Nanobody variants against bacterial ribose 5-phosphate isomerase B

This site on ribose 5-phosphate isomerase B posed a problem of mixed chemistry. Its helices and loops placed small nonpolar patches among threonines, a histidine and charged side chains. A binder had to cover those patches while leaving the neighboring polar groups with either a partner or access to water.

Target sequence: MRVALAADHAGVTLKELVKPVLDEMGVTYEDFGTHSMEAVDYPDFAARVARDVAGGRSDRGILVCGTAIGMAMAANKVRGIRAAPVGDLATARLSRSHNDANILALGARVTPTDLALAIVRAFLTTTFEGGRHERRVRKIAALEDGAALERPMSSSSAVSHTS

Starting nanobody (VHH, 120 residues): QVQLVESGGALVQPGGSLRLSCAASGFTFRPLIDSWYRQAPGKEREWVAAIVVETGGTSYEDSVKGRFTISRDDARNTVYLQMNSLKPEDTAVYYCARIVEREGPSEMYWGQGTQVTVSS

Predicted complex (target, then binder):
């Protein structure tokens, strides 16, 4: 298993604390930054990880910011990504077993460190259940195709119309 | 005054060894993580190794695993990087960094760097 890691300035410490956990689990990883506590724009780092996972080089991503929310929002804009902002063990497991999440987002300012590390272990060891959940995951993926829920007689993006 | 001072950088031949030292002084907050980073000419600064102070747990970038060893001497407040089997690709300025715990956000401090050159 290969994991892509990144954090914004708020998440640098937790990102570094995740590394020994991955080493203990025999998981390989790459750190995409940031490497200092100087303020950065979290979408830049979310994009690095999301592209690496979507491209198939890494199996999973882990993103750390203050609350997890911004990282998850940014990563979910990349086609093929299902990023889960997670604050407890139950949702860590469900994000994998029900939602086939491929990126974990952690909030360093809102989740205690020991819990965040336990969440990492749960996320990386929980398998997707498939079945009825697979159908729902495919519907999430279909939203990325730009499928029109517009009026049946029109297409919105590829054709210009004068009214 | 908080300070991290690196030393031990030198010119060495490929296959050689160096030991870098990072002396810490003036810190009033407990260190959480000590790290080494490096920056080669024309490249971004990259993480090399880290040690978690409380547990002693170490982590290494893939290209240095098995060749480099990070350690601490708590009594001397010094962090070390033992570098063995050096390659031309290891040529860089090496920086020591320290993350400290405060009663708010963590803070990160940097040394000024020491030059390592691996060349025949």
């Amino acid at each position: 298993m290969r994991v892509a890691l990144a954090a914004d300035h708020a998440g640098v410490t937790l990102k570094e604390l995740v590394k020994p956990v991955l080493d203990e689990m025999g998981v390989t990883y790459e750190d995409f930054g940031t490497h200092s506590m100087e303020a950065v724009d979290y979408p830049d780092f979310a994009a690095r990880v999301a592209r690496d996972v979507a491209g198939g080089r890494s199996d999973r991503g882990i993103l750390v910011c203050g609350t997890a929310i911004g990282m998850a929002m940014a990563a979910n804009k990349v086609r093929g990504i299902r990023a889960a902002p997670v604050g407890d063990l139950a949702t860590a497991r469900l994000s994998r077993s029900h939602n086939d999440a491929n990126i974990l987002a952690l909030g360093a300012r809102v989740t205690p460190t020991d819990l965040a590390l336990a969440i990492v272990r749960a996320f990386l060891t929980t398998t997707f259940e498939g079945g009825r959940h697979e159908r729902r995951v495919r519907k999430i993926a279909a939203l990325e195709d730009g499928a029109a829920l517009e009026r049946p007689m029109s297409s919105s993006s590829a054709v210009s119309h004068t009214s | 005054q908080v300070q991290l001072v690196e030393s031990g950088g030198a010119l060495v031949q490929p296959g050689g060894s160096l030991r870098l030292s990072c002396a810490a002084s003036g810190f009033t907050f407990r260190p959480l993580i000590d790290s080494w980073y490096r920056q080669a000419p024309g490249k971004e600064r990259e993480w090399v190794a880290a040690i978690v102070v409380e547990t002693g747990g170490t982590s290494y970038e893939d290209s240095v695993k098995g060749r480099f060893t990070i350690s601490r001497d708590d009594a001397r407040n010094t962090v070390y990087l033992q570098m063995n089997s050096l390659k031309p690709e290891d040529t860089a300025v090496y920086y020591c960094a320290r993350i400290v715990e405060r009663e708010g956000p963590s803070e990160m401090y940097w040394g000024q760097g020491t030059q390592v050159t691996v060349s025949s």

Residues are numbered sequentially along each chain, without an antibody numbering scheme. All structures, and all verdicts on whether a mutation strengthened, weakened or maintained binding, were computed rather than measured.

In the starting model, binder I33 in CDR1 and V52 in CDR2 lay against the target helix bearing L17, while I99 and M108 in CDR3 both met target M37. The binder's framework also took part, with Y37 on target H35 and W110 on target S36. Each variant was made from, and compared with, the best design up to that point, called the parent.

1. P105F replaced a CDR3 proline that had no stable contact with the target. The variant scored above the starting design and became the parent. F105 rested against target T111 and P112, and the binder shifted. Binder L32 gained contact with target L17 and binder R45 with target S36, while binder I33 traded target E16 for P20 and binder W47 left target K19 and Y29. The aromatic ring probably helped by covering loop surface that proline had not reached, although a change in CDR3 shape may also have contributed.

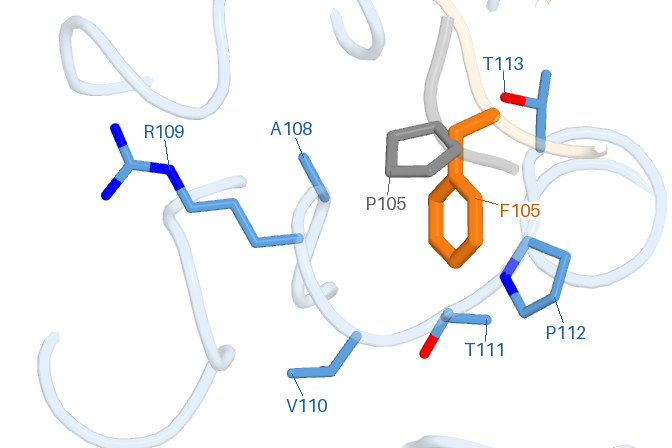
P105F is shown near target T111 and P112, with the old binder laid onto the new pose, the old side chain gray, the new one orange and target residues blue. In every panel, a dashed line is a polar contact in that particular model; some don't hold up in repeat predictions, and the text doesn't count them.

2. S106M put a long, nonpolar side chain in place of a CDR3 serine that hydrogen-bonded to target T113 through both its backbone and its hydroxyl. It scored far below the parent and was dropped. No reliable bound pose emerged, so the new contacts were unknown. One plausible cause was a lack of room for methionine where the loop ran close to the target.

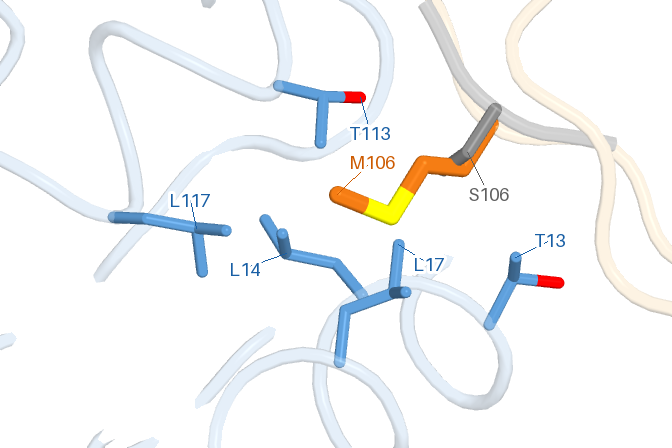
S106M is shown near target T13, L17 and T113, with the variant laid onto the parent's pose.

3. S106R exchanged the same serine, with its hydrogen bonding to target T113, for a long, positively charged residue. The mutation was predicted to be very harmful, and the parent stood. Again the binder could not be placed with confidence. Since arginine and methionine differ in charge but are both long, size was the likelier shared problem.

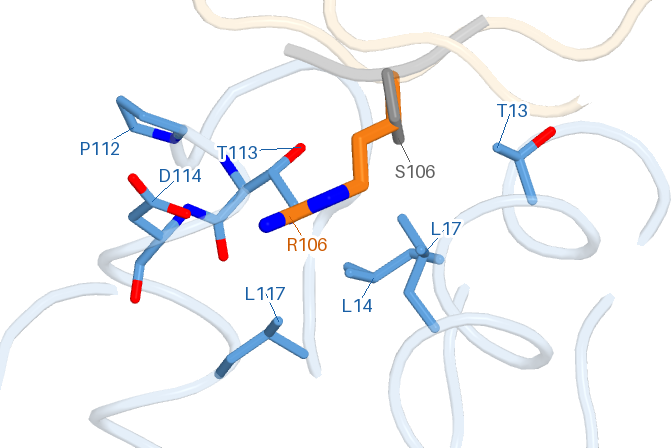
S106R is overlaid on the parent's pose beside target L17, T113 and D114.

4. E101H changed a CDR3 glutamate that sat near the like charge of target D114. This variant underperformed badly in silico and was set aside. It gave no dependable pose, leaving no contacts to explain the loss. Removing the negative charge was evidently not sufficient for an improvement.

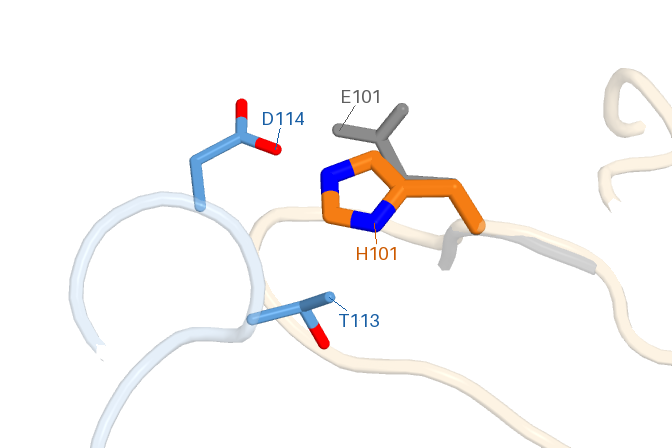
E101H appears beside target T113 and D114, with the variant placed on the parent's pose.

5. G104F added an aromatic ring to a CDR3 glycine whose backbone hydrogen-bonded to the backbone of target T113. The variant scored about level with the parent and was not carried forward. F104 found no lasting contact, and the pose shifted. Binder I33 returned to target E16 and binder W47 to target K19 and Y29, while the contacts that binder L32, I33 and R45 had gained in variant 1 disappeared. The gains and losses may have roughly canceled.

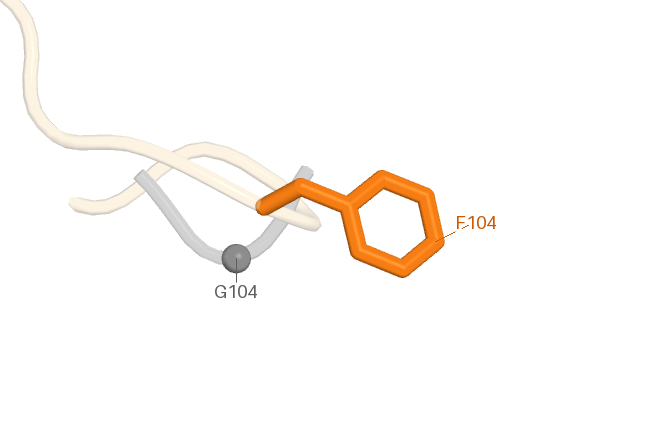
G104F is shown with the old binder laid onto the new pose and no target residue near enough to draw.

6. S106A removed the hydroxyl from the serine whose side chain and backbone both bonded to target T113. Predicted to be helpful, it joined P105F in the new parent. A106 kept the backbone hydrogen bond, so the side-chain bond appeared dispensable. Alanine may have fitted the close approach without the cost of stripping water from a hydroxyl, and a tight space would also account for the methionine and arginine results.

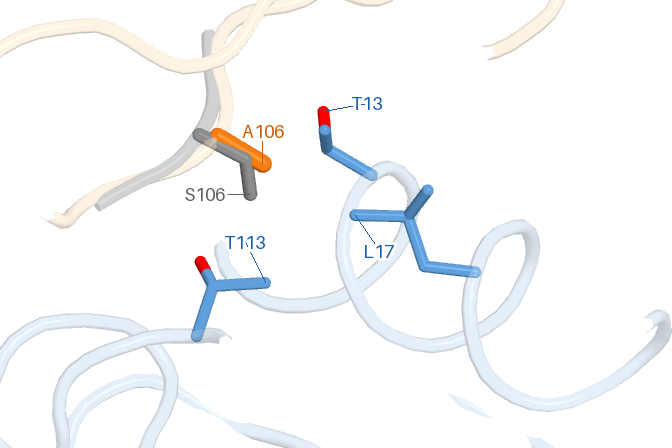
S106A is shown with target T13, L17 and T113.

7. A106P introduced proline where alanine made the backbone hydrogen bond to target T113. The variant fell far below the parent, which kept its alanine. In a shifted pose, P106 lay against target T13 and M37, and the bond to T113 was gone. Binder I33 moved from target P20 to T13, binder W47 reached target H35, and binder R45 and I99 lost target S36 and E16, respectively. Proline has no amide hydrogen to donate and restricts the backbone, and either property could have dislodged the loop.

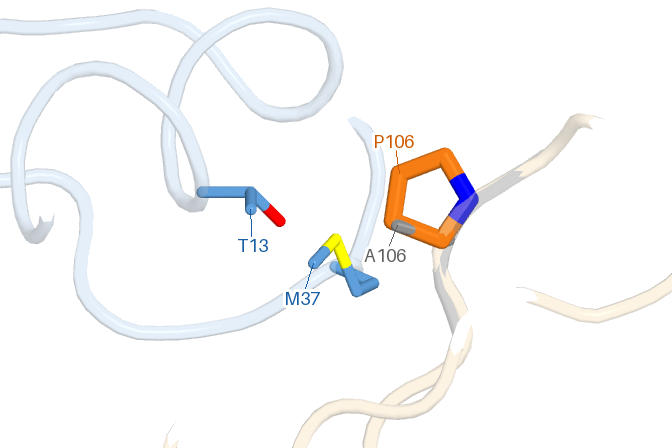
A106P appears near target T13 and M37, with the old binder laid onto the new pose.

8. I99V shortened a CDR3 isoleucine that nestled against target T13, E16 and L17. The prediction was strongly unfavorable, and isoleucine was retained. Although only one carbon had been removed, the model no longer settled on a trustworthy pose. This suggested that the full reach of isoleucine was needed to fit the target helix.

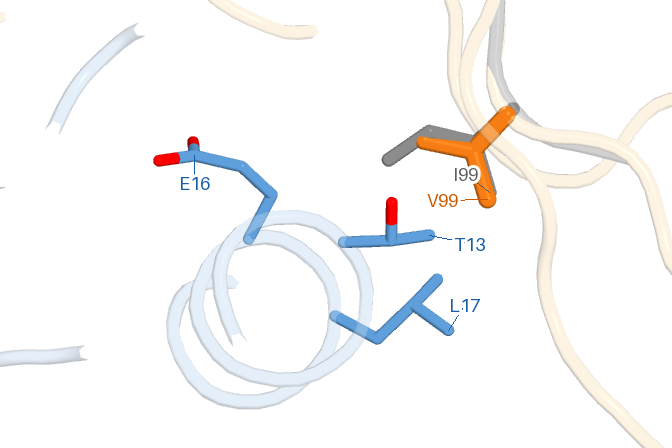
I99V is shown against target T13, E16 and L17.

9. I99R placed a longer, charged side chain at the same contact with target T13, E16 and L17. It underperformed the parent by a wide margin in silico and was discarded. No convincing pose was found, despite the possibility of pairing arginine with target E16. Taken with the valine result, this pointed to a need for both the shape and the nonpolar character of isoleucine.

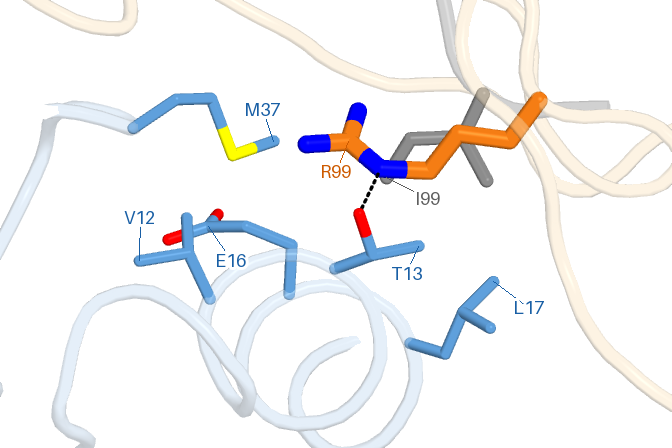
I99R is shown among target V12, T13, E16, L17 and M37.

10. E101R reversed the charge of the binder glutamate near target D114. The mutation was predicted to be harmless but no real help, so the parent was unchanged. R101 did form a salt bridge with D114. The attraction may have been offset by the cost of desolvating the charges and ordering a flexible side chain.

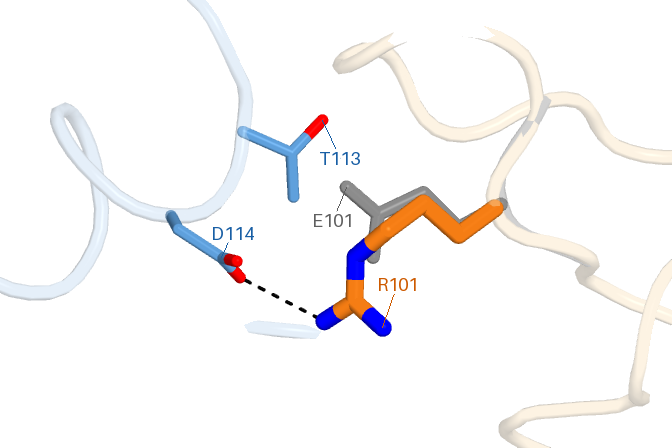
E101R is drawn with target T113 and D114.

11. E101L gave that same glutamate position, beside target D114, a branched nonpolar side chain. The variant outperformed the parent in silico and replaced it. L101 made contact with target T113, and the like-charge pairing was gone. Because histidine and arginine had also removed the negative charge without benefit, nonpolar packing against the threonine was the more likely source of the gain.

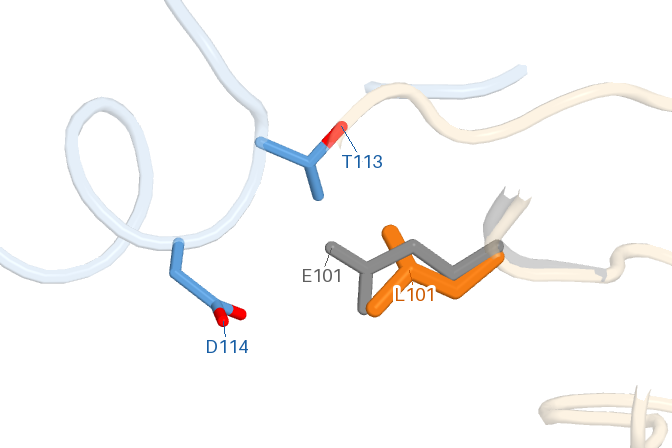
E101L appears next to target T113 and D114.

12. E107Q neutralized a CDR3 glutamate that only grazed target T13. The result was essentially a tie, and the parent kept its glutamate. Q107 brushed T13 just as lightly, while binder M108 lost its contact with target V12. Position 107 seemed too peripheral for its charge to matter much.

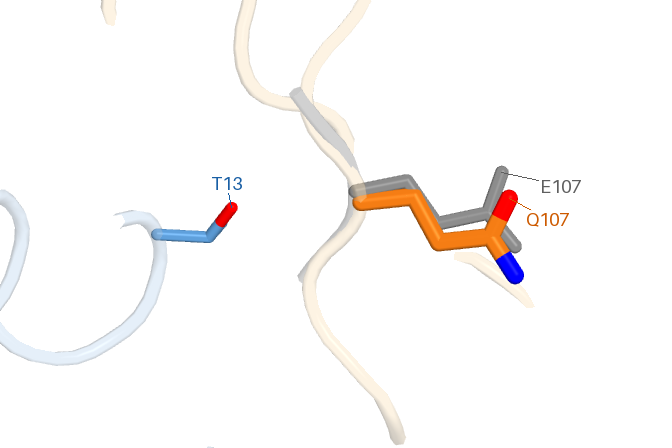
E107Q is shown with target T13.

13. L101D substituted a short acid for the leucine resting on target T113. It scored far below the parent, and leucine stayed. D101 held no consistent contact, and a new hydrogen bond from binder Y37 to target E16 did not make up the difference. The loss probably reflected the missing packing, perhaps compounded by the return of a negative charge near target D114.

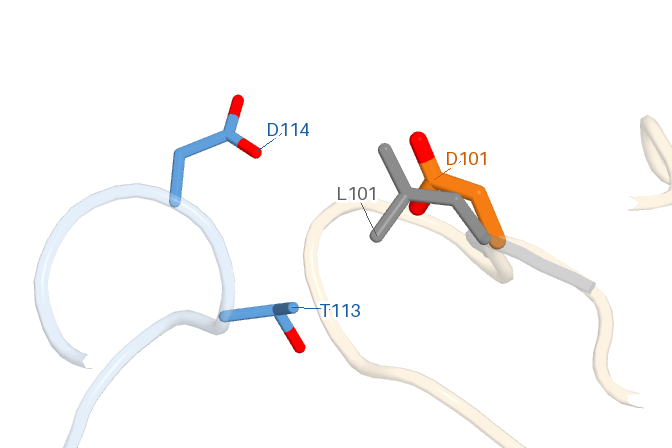
L101D is drawn beside target T113 and D114.

14. I33A trimmed the CDR1 isoleucine that lay across target L17 and P20. The mutation was predicted to be harmful and was not kept. A33 scarcely reached L17 and no longer met P20, so reduced nonpolar coverage of the helix was the likely cause. The penalty was clear, though smaller than those at binder position 99.

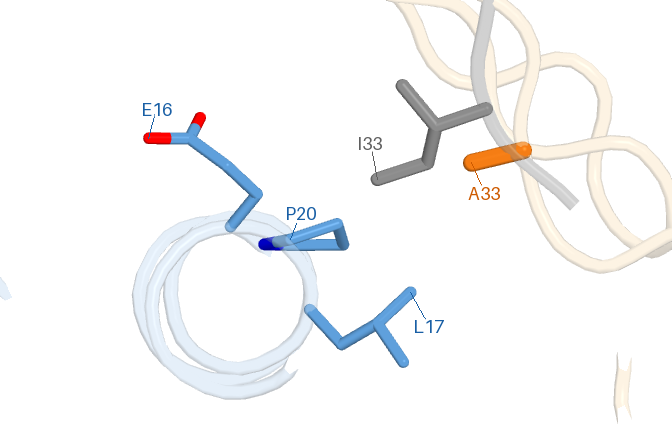
I33A is shown with target E16, L17 and P20.

15. A106P was tried in the parent carrying L101, where A106 both pressed against target T113 and hydrogen-bonded to it through the backbone. The variant underperformed severely in silico and was rejected. This time no credible pose was obtained. The agreement with variant 7 supported the inference that proline did not suit the backbone at this position.

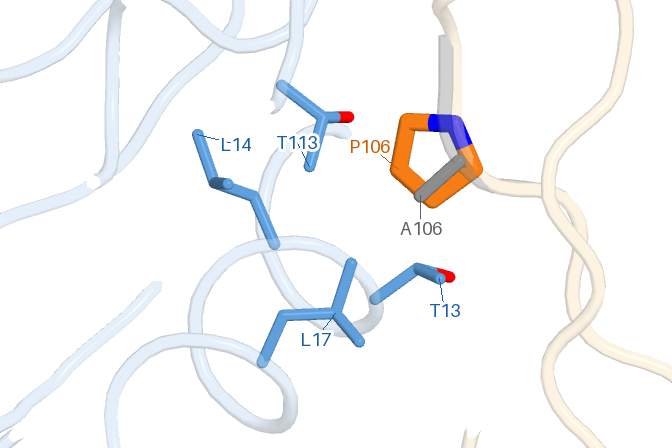
A106P is shown near target T13, L14, L17 and T113.

The best design overall was variant 11, which carried E101L+P105F+S106A. It scored far above the starting design, and its interface was predicted with moderate confidence.

Final nanobody: QVQLVESGGALVQPGGSLRLSCAASGFTFRPLIDSWYRQAPGKEREWVAAIVVETGGTSYEDSVKGRFTISRDDARNTVYLQMNSLKPEDTAVYYCARIVLREGFAEMYWGQGTQVTVSS

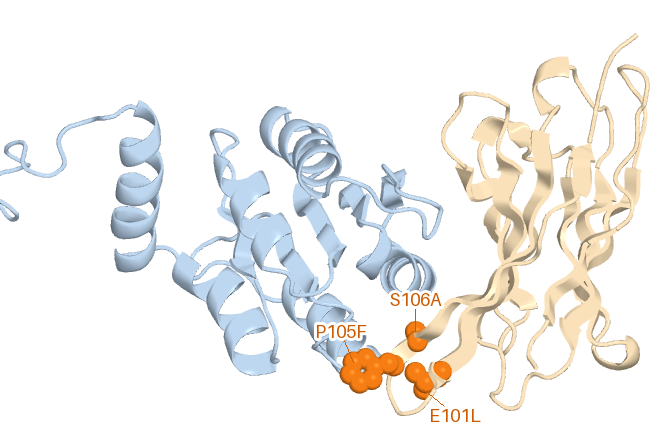
The whole final complex is shown with the target pale blue, the binder pale orange and the side chains of E101L+P105F+S106A as orange spheres.

For this target, the predictions favored a CDR3 that combined nonpolar packing with backbone hydrogen bonding along target T111 to T113. That meant phenylalanine at binder position 105 against target T111 and P112, leucine at 101 against target T113, and a small residue at 106, preferably alanine, with its backbone free to bond to the same threonine. On the target helix from T13 to P20, they favored keeping isoleucine at binder positions 99 and 33. Binder L32 and V52 also met that helix, M108 bridged it to target M37, and framework Y37, R45 and W110 covered the target loop from H35 to M37. Binder E44 formed a salt bridge with target R48. These supporting positions were never varied, so their importance remained untested.

The predictions argued against long side chains or proline at binder position 106, valine or arginine at 99, histidine or aspartate at 101, and alanine at 33. Phenylalanine at 104, glutamine at 107 and an arginine salt bridge from 101 were tolerated without benefit. Among the mutations tried, well-fitted nonpolar side chains did more for predicted binding than added charge pairing.